Side-chain substitutions in a minibinder against MsrA

The target is the bacterial peptide methionine sulfoxide reductase MsrA.

Target sequence: MTYATLAGGCFWCLVKPFKEYPGIINVVSGYSGGHVENPTYEEVCTNQTGHVEAVQIEYDESITDFEFILDVYFKTFDPTDNKGQFFDRGESYEPVIFYHDNHQKEIALSKINQLNEQDIFDKPVITPVKPYKNFYPAEEHHQDYYLKNPAHYQGYQQGSGRKAFIEKYWGN

Starting binder sequence: GRDLLLEVLKDAFPHQYYQVMYKYKKKPGLEFTEEVVYELIKEINPQFKEYFKKYFKKYLEENQ

Backbone model:
Amino acid sequence: MTYATLAGGCFWCLVKPFKEYPGIINVVSGYSGGHVENPTYEEVCTNQTGHVEAVQIEYDESITDFEFILDVYFKTFDPTDNKGQFFDRGESYEPVIFYHDNHQKEIALSKINQLNEQDIFDKPVITPVKPYKNFYPAEEHHQDYYLKNPAHYQGYQQGSGRKAFIEKYWGN
Amino acid sequence: GRDLLLEVLKDAFPHQYYQVMYKYKKKPGLEFTEEVVYELIKEINPQFKEYFKKYFKKYLEENQ
Repeated sequence: MTYATLAGGCFWCLVKPFKEYPGIINVVSGYSGGHVENPTYEEVCTNQTGHVEAVQIEYDESITDFEFILDVYFKTFDPTDNKGQFFDRGESYEPVIFYHDNHQKEIALSKINQLNEQDIFDKPVITPVKPYKNFYPAEEHHQDYYLKNPAHYQGYQQGSGRKAFIEKYWGN
Repeated sequence: GRDLLLEVLKDAFPHQYYQVMYKYKKKPGLEFTEEVVYELIKEINPQFKEYFKKYFKKYLEENQ
């Protein structure tokens, strides 16, 4: 089993897009990249821990691959904004691709180059690519938020401009 | 009042709630009023401030 660790703003919004595809075993909301061990949601929100909100995806390489996971990922957030995402500003909401090995690194850099060559967005894709360091699962009530609070989840995506951004560039 | 405003913020928008509480703790001696809560929200994101004002107004209307 292989892992992908991806940040694209509020982790509530990053779980549902992956759940529907074959080969995705598990998607966990959590914190990654920082220096504080076992952080709480409150601590991460202060932007003092070095962590970003992220999802960790367990996938079966016999069914899917990292390139497909990145194809889904880049349709979930604004990859031209590395200072936060939509309503959620600050370090803890910066997007990041955390690579677990050189294969993932090469695929991530190649995908970013492809997106920039395709000229899909009005600005360059500037999503950081960093080595994987750590991942701490978030508190249980943050897991599968889209199922636990569907009306609020949908309302926040719409009110923040995330839904409109995705529709503008990807048609859905 | 201030307490209801913070309760609604924490329940619906916990990220912004904890950012507000952290910012307030860094400003000793400041009286923690509704006006200060909105000022701290504006420091985080002015567009969210306007969205939350509408959200809270709707909450009050629905919970009359």

All structures and binding outcomes here are predictions from modelled interfaces, and none has been measured.

Q19W with F48Y is predicted to bind far worse than the template, the best design so far and at this point the starting sequence. In the template, binder Gln19, on helix 2, hydrogen-bonds to the backbone of target Arg89, while binder Phe48, in a loop, rests against target Phe87. The variant cannot be placed reliably on the target. Tryptophan may be too bulky to replace the glutamine, but this pair does not separate the two substitutions.

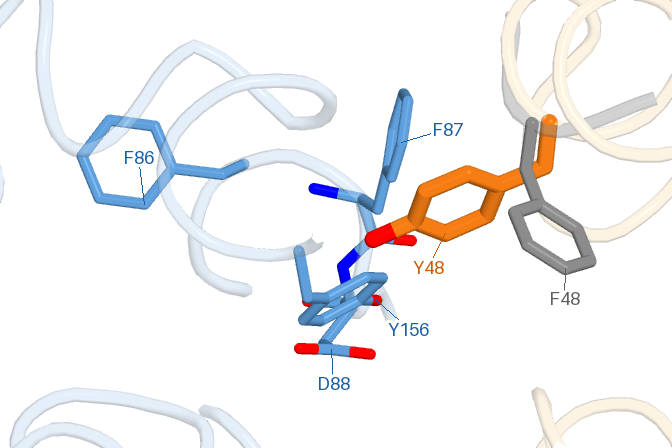
F48Y overlaid on the template's pose near target Phe86, Phe87, Asp88 and Tyr156, with the old side chain gray, the new one orange and target residues blue. Here and below, any dashes link polar atoms that lie close in one sampled model; some don't hold up in repeat predictions, and the text doesn't count them.

With H15R, F48Y and Y59F, predicted affinity increases. Binder His15, on helix 2, lay against target Cys45, Asp88 and Tyr93 and made hydrogen bonds to Tyr41 and Tyr93. Arg15 gives up those bonds but reaches farther, touching target Cys10, Trp12 and Tyr41 as well and forming a salt bridge with Glu53. A long, positively charged side chain plausibly suits this aromatic pocket with an acid within reach. Binder Tyr48 still meets target Phe87, and position 59 has no steady contact in either form.

Elsewhere, binder Gln19 gains a bond to the backbone of target Cys45, while binder Phe13, Gln16 and Asn45 lose contacts with target His152, Tyr156 and Phe87, respectively. Arginine is the likeliest source of the gain, though it is not isolated. All three substitutions enter the template.

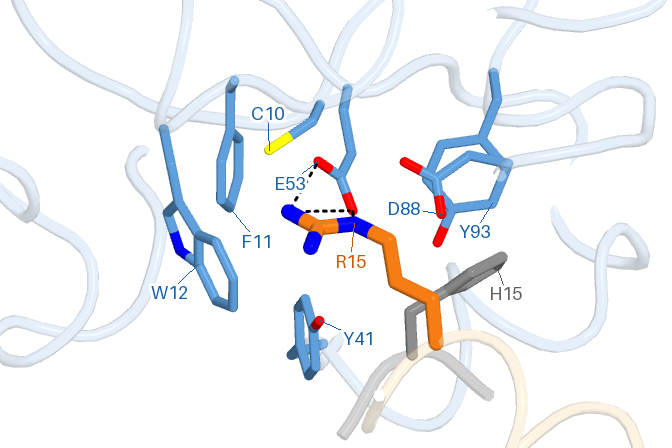
H15R among target Cys10, Trp12, Tyr41, Glu53, Asp88 and Tyr93.

Together, R15K, Y18H and Y22H may render the binder far less potent than the template, according to the prediction. No dependable complex emerges. Lysine keeps the charge of binder Arg15 but lacks its flat, hydrogen-bonding guanidinium group. Binder Tyr18 covered target Tyr41, Glu42 and Cys45, and binder Tyr22 covered target Thr46 and Gln48. Smaller histidines would probably cover less, so the whole face of helix 2 may be weakened.

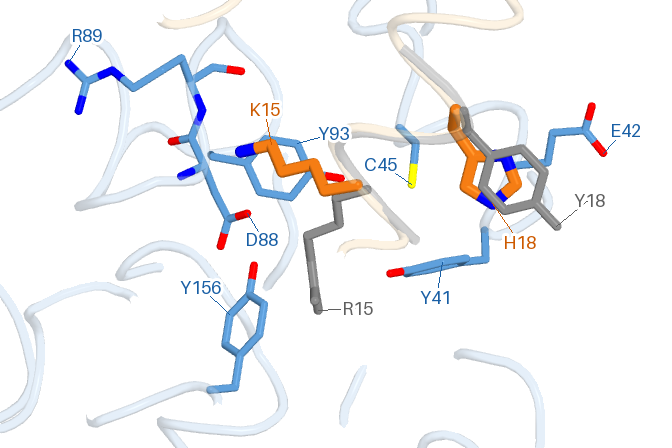
R15K and Y18H overlaid on the template's pose near target Tyr41, Glu42, Cys45 and Asp88.

Between Y18H with Q19E and the template, the predicted advantage lies with the template by a wide margin. The variant's position on the target is unresolved. Besides shrinking the ring at binder position 18, it replaces the amide of binder Gln19, which bonded to the backbone of target Cys45 and Arg89. Glutamate has a similar shape but cannot donate a hydrogen bond, which could matter beside backbone carbonyls.

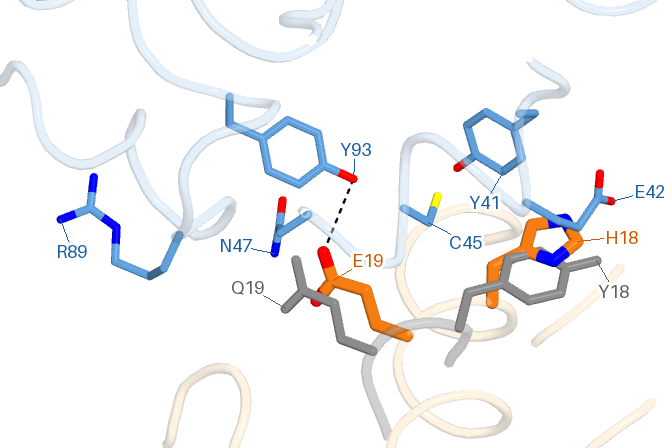
Y18H and Q19E near target Tyr41, Glu42, Cys45 and Arg89.

In computed binding, the variant with F13W, Q19M and Y48I is severely impaired. Binder Phe13, in the loop before helix 2, lay against target Tyr156, and binder Tyr48 against target Phe87. The variant enlarges one ring, removes the other and puts a nonpolar side chain in place of binder Gln19. With no trustworthy pose, none of these can be singled out.

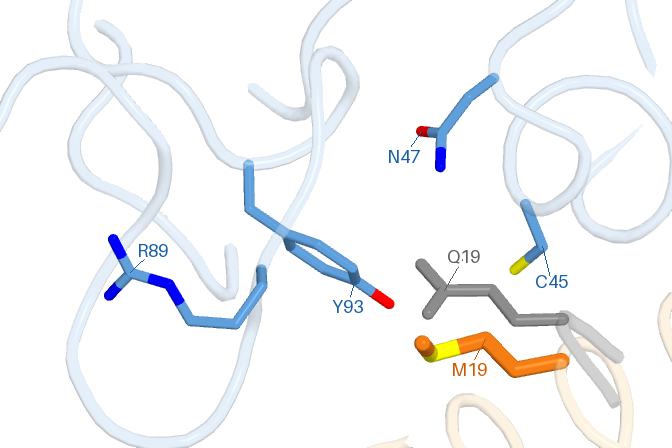
Q19M near target Cys45, Asn47, Arg89 and Tyr93.

Relative to the template, A12T with Q19K is predicted to be far worse, and the model finds no settled complex. Binder Ala12, on helix 1, bonded to target His152 through its backbone, which threonine retains, although a branched side chain is less favorable in a helix. Lysine at binder position 19 loses the amide and may bring a positive charge near target Arg89.

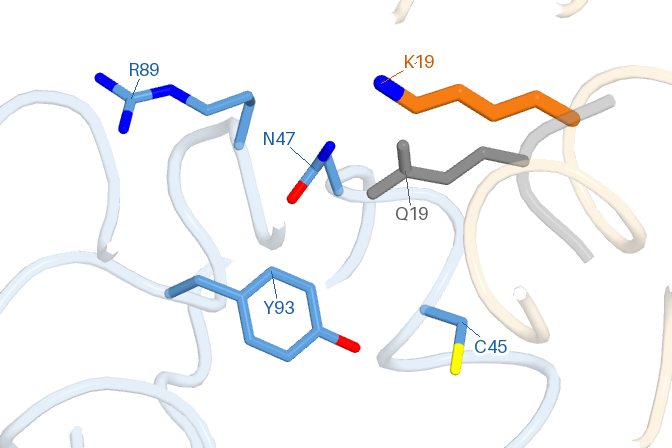
Q19K overlaid on the template's pose near target Cys45, Asn47, Arg89 and Tyr93.

If R15Y and Q16N are introduced, affinity is expected to fall sharply. The resulting pose is too uncertain to interpret. Tyrosine cannot reproduce the salt bridge from binder Arg15 to target Glu53. Binder Gln16 hydrogen-bonded to target Asp88 and the backbone of Phe87, and asparagine, one carbon shorter, may not span that distance.

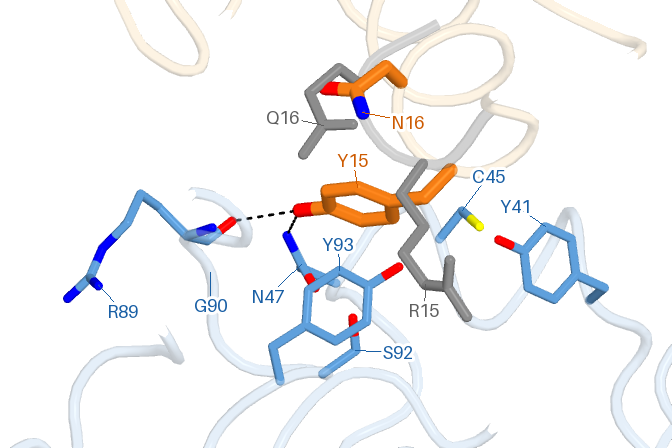
R15Y and Q16N near target Tyr41, Cys45, Arg89 and Tyr93.

F13Y and E34I may make the binder more potent, as modelled against the template. Binder Tyr13 rests against target Tyr156 just as phenylalanine did, with no new hydrogen bond. Binder position 34, on helix 3, has no lasting target contact as either glutamate or isoleucine. The contacts do not explain the gain, and both substitutions are carried forward.

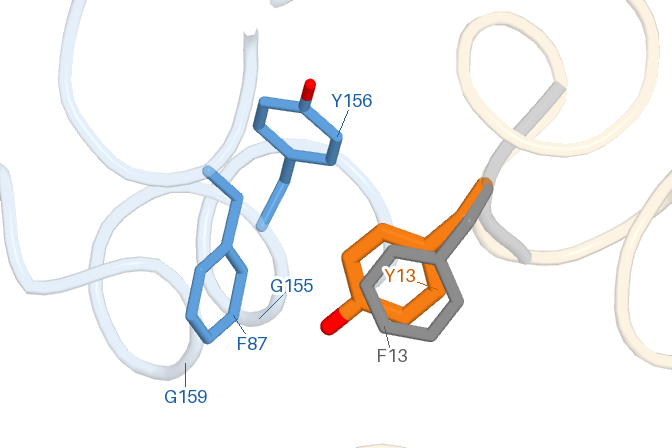
F13Y near target Phe87, Gly155, Tyr156 and Gly159.

When D11E, A12D and N45V are set against the template, the predicted advantage goes to the variant. Binder Asp11 only grazed target His152, whereas Glu11 makes a backbone hydrogen bond to it, and Asp12 keeps the bond that alanine made. In the loop after helix 3, binder Asn45 lay against target Arg89, and Val45 also reaches Phe87. Binder Tyr13 now touches target Phe87 too, and binder Tyr48 extends to target Phe86. Fuller nonpolar coverage of these phenylalanines is a reasonable explanation, though the credit cannot be divided. This variant becomes the template.

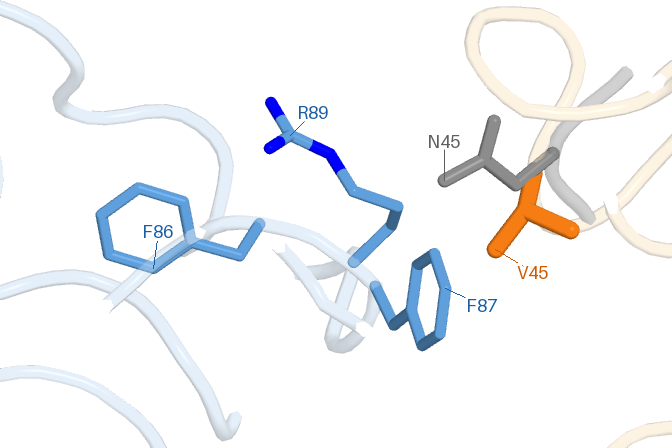
N45V beside target Phe86, Phe87 and Arg89.

As for binding, the P14E and R15V variant is predicted to be greatly impaired. It has no well-defined pose. Binder Pro14, at the start of helix 2, sat against target Trp12 and Tyr41, an aromatic surface probably better suited to its ring than to a carboxylate. Valine is too short to replace binder Arg15, which in this template hydrogen-bonds to target Tyr41 as well as pairing with Glu53.

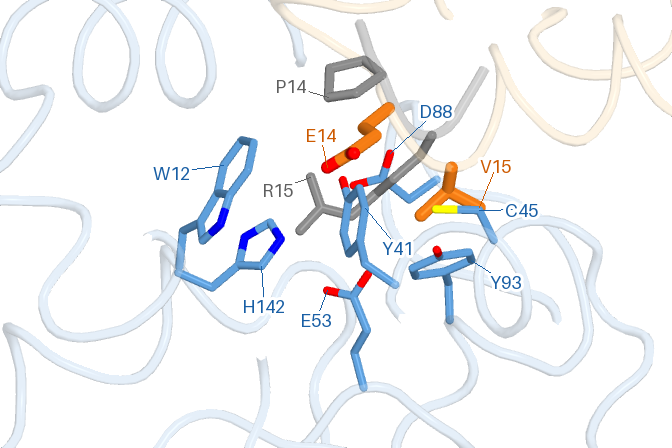
R15V and P14E overlaid on the template's pose near target Trp12, Tyr41, Glu53 and Tyr93.

Compared with the template, L5F, Q47D and Y51H together give far worse predicted binding. Binder Leu5, on helix 1, had no steady target contact, binder Gln47 only brushed target Arg89, and binder Tyr51, on helix 4, leaned on target Phe87. The variant is not convincingly docked, and these modest contacts do little to explain so large a loss.

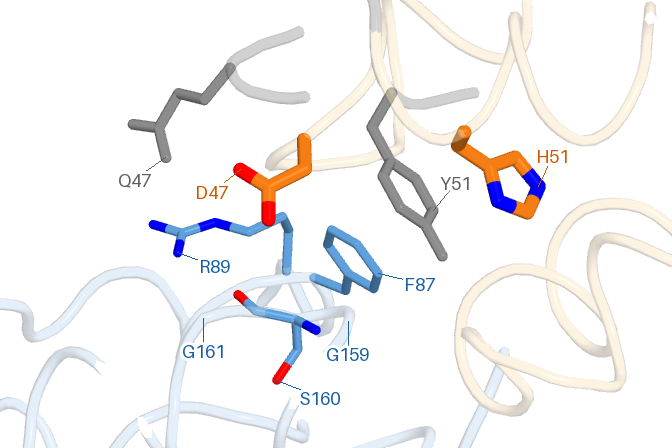
Y51H and Q47D overlaid on the template's pose near target Phe87, Arg89 and Gly159.

With L5F, K27R and Q47D, affinity is expected to decrease greatly. Here a pose is retained, and none of the new side chains holds a target contact. Binder Asp47 forms no salt bridge with target Arg89 and loses the faint contact that glutamine had. Binder Gln16 and Tyr51 gain contacts with target Phe87 and Phe86, respectively, while binder Tyr48 leaves Phe86. These shifts hardly account for the decline. L5F and Q47D are shared with the preceding variant, which casts suspicion on the pair without distinguishing them.

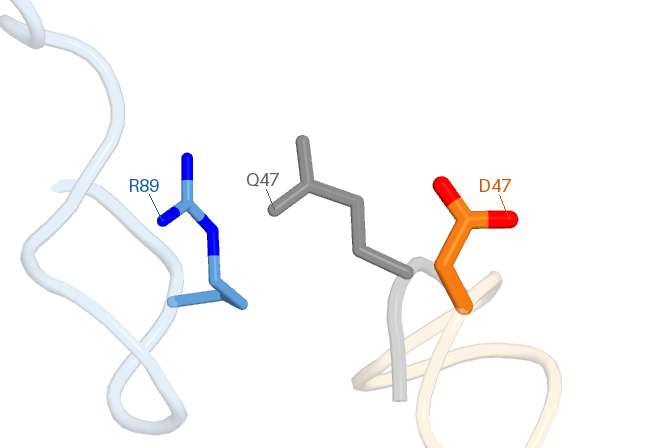
Q47D near target Arg89.

L30E and Y51H may leave the binder much less potent, the prediction suggests. No credible complex is obtained. Binder Leu30 lies in a loop with no regular target contact, so any harm from a charge there would presumably be indirect, perhaps through the binder's fold. Histidine at binder position 51 offers target Phe87 a smaller ring, but either substitution could be responsible.

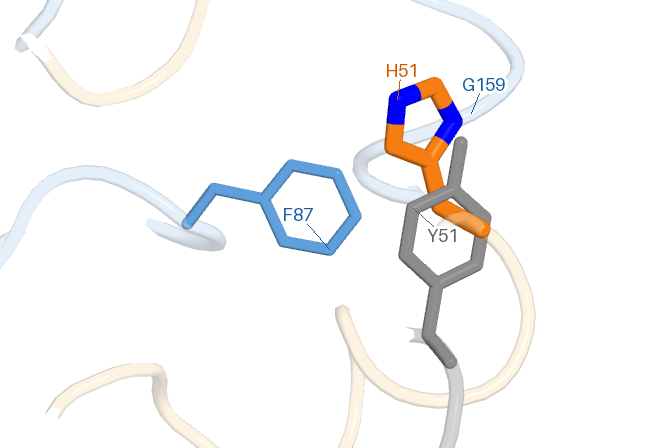
Y51H overlaid on the template's pose near target Phe87 and Gly159.

F32L, Y51H and Y55W against the template give roughly a tie in predicted binding. Binder His51 meets target Phe87 as tyrosine did, and binder positions 32 and 55 remain without steady target contacts. Histidine can therefore serve at position 51, which suggests that its companions contributed to the earlier losses. The template is kept.

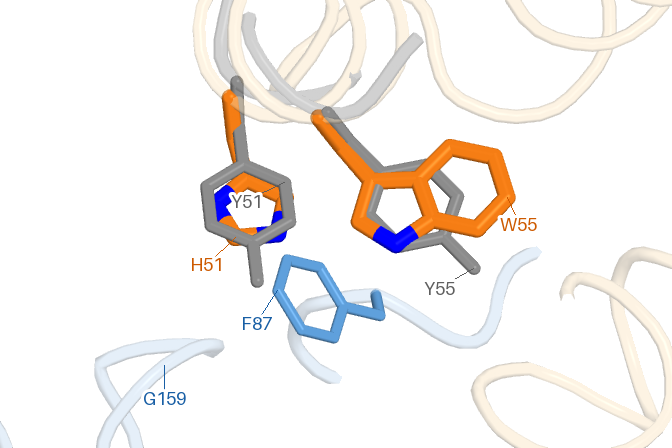
Y51H and Y55W, with target Phe87 and Gly159.

In terms of modelled binding, the variant with R15N, Y18K and F52Y is heavily impaired. Its placement is uncertain. Asparagine lacks the reach and charge of binder Arg15, and lysine removes the ring that binder Tyr18 laid over target Tyr41, Glu42 and Cys45. Binder Phe52, on helix 4, touches target Phe87 in the template, but the effect of adding a hydroxyl cannot be read alongside such large changes.

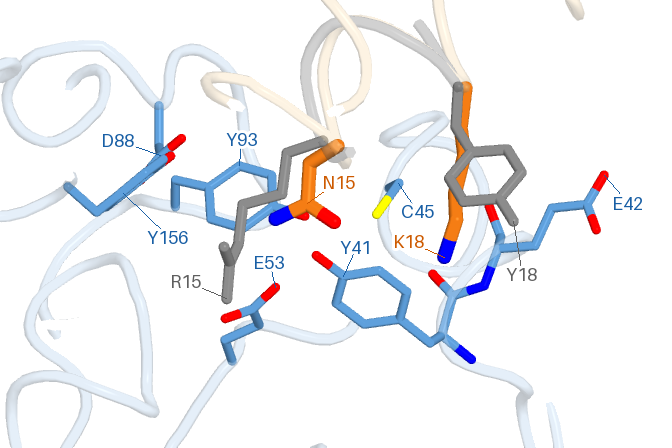
R15N and Y18K overlaid on the template's pose near target Tyr41, Glu42, Cys45 and Glu53.

Beside the template, R15N with Q19N and F52R is computed to be far worse, again without a reliable pose. Shortening binder residues 15 and 19 probably withdraws them from target Glu53 and from the backbone of target Cys45 and Arg89. Arginine at binder position 52 also puts a charge where a nonpolar ring met target Phe87.

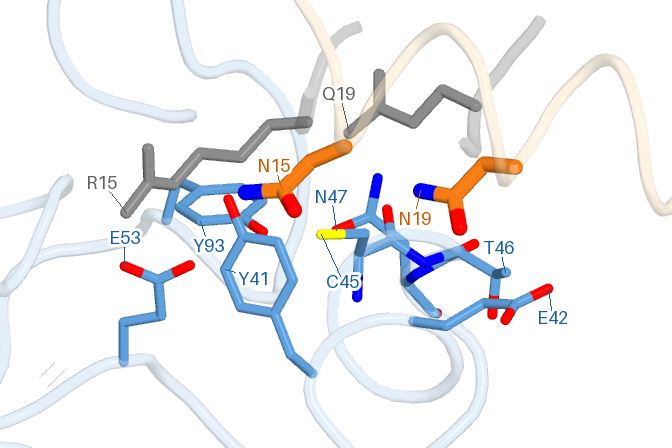
R15N and Q19N overlaid on the template's pose near target Tyr41, Cys45, Glu53 and Tyr93.

Should Y18H, I44V and Q47N be made, predicted affinity drops steeply. The model does not settle on a binding mode. Binder Ile44 and Gln47 made only glancing contact with target Arg89, whereas binder Tyr18 lay across target Tyr41, Glu42 and Cys45. Y18H is thus the leading suspect, consistent with the other variants that carry it, although it is not tested alone.

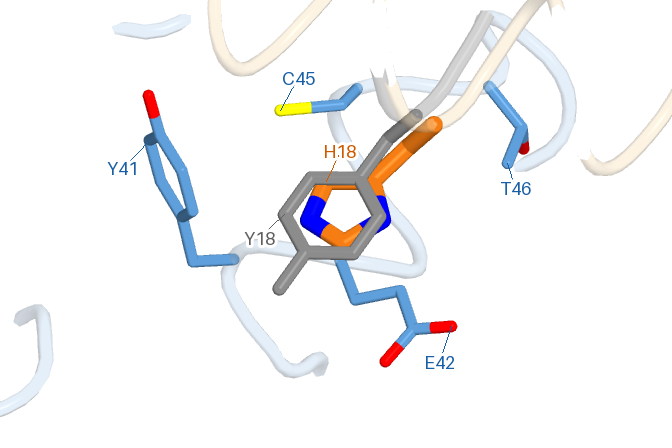
Y18H overlaid on the template's pose near target Tyr41, Glu42, Cys45 and Thr46.

Q16I, Y18F and Q19F may render the binder far less potent in the predicted complex. That complex is too poorly defined to yield contacts. Phenylalanine preserves the ring at binder position 18, but nonpolar side chains at 16 and 19 cannot make the glutamines' hydrogen bonds to target Asp88 and the nearby backbone. Leaving those polar groups unpaired is a plausible cause.

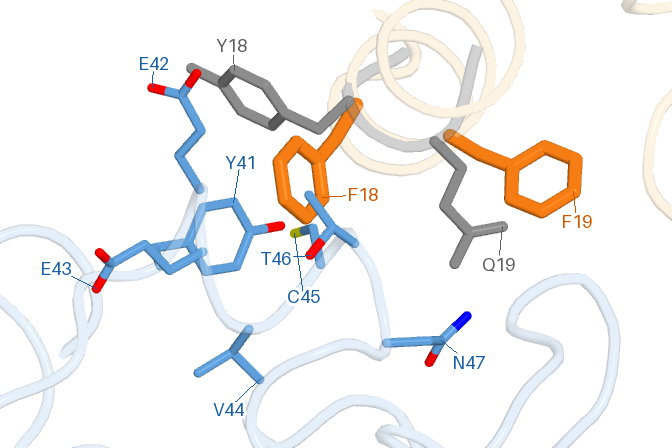
Y18F and Q19F overlaid on the template's pose near target Tyr41, Glu42, Cys45 and Thr46.

P28V with Y51H, weighed against the template, is about even in predicted binding. Binder loop position 28 has no persistent target contact before or after, and binder His51 again rests against target Phe87. The smaller ring appears tolerable without offering an advantage, so the template stands.

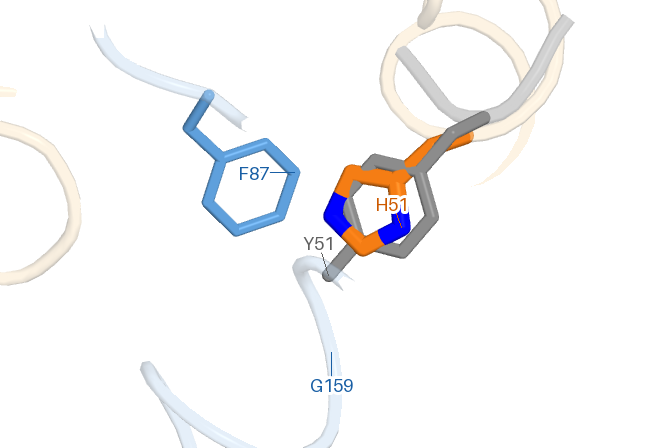
Y51H beside target Phe87 and Gly159.

The best design overall combines H15R, F48Y, Y59F, F13Y, E34I, D11E, A12D and N45V. It has a confidently modelled interface and is predicted to bind far better than the starting design.

Final binder sequence: GRDLLLEVLKEDYPRQYYQVMYKYKKKPGLEFTIEVVYELIKEIVPQYKEYFKKYFKKFLEENQ

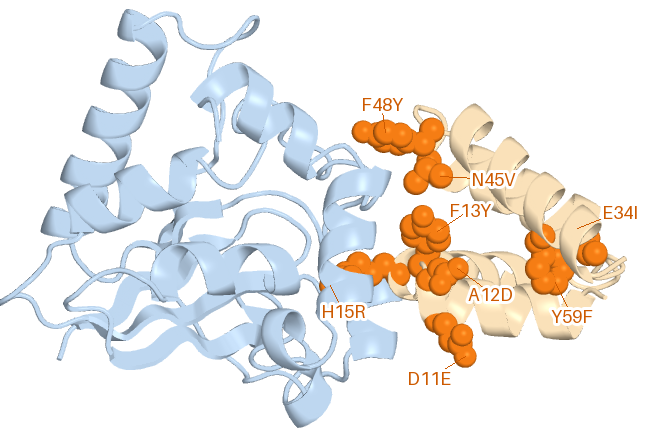
The final complex, with the target pale blue, the binder pale orange and side chains that differ from the start as orange spheres.

The predictions favor a binder anchored by helix 2. Its position 15 is best filled by arginine, which lies among target Cys10, Trp12, Tyr41, Cys45, Asp88 and Tyr93 and pairs with Glu53. Glutamines at binder positions 16 and 19 supply hydrogen bonds to target Asp88 and the backbone of Phe87, Cys45 and Arg89. Binder Pro14 covers target Trp12 and Tyr41, and tyrosines at 18 and 22 continue along the target from Tyr41 to Gln48.

Around this core, the predictions favor aromatic or nonpolar side chains over target Phe86, Phe87 and Tyr156, supplied by binder Tyr13, Val45, Tyr48, Tyr51 and Phe52, with histidine an acceptable alternative at 51. Binder Glu11 and Asp12 hold target His152 through backbone bonds, so their side-chain requirements are less clear. The predictions disfavor replacing binder Arg15, Gln16, Tyr18 or Gln19, and they give reason to avoid L30E and the pairing of L5F with Q47D. Because every variant combines substitutions, these preferences rest on recurring patterns and modelled contacts, and no single residue's contribution is established.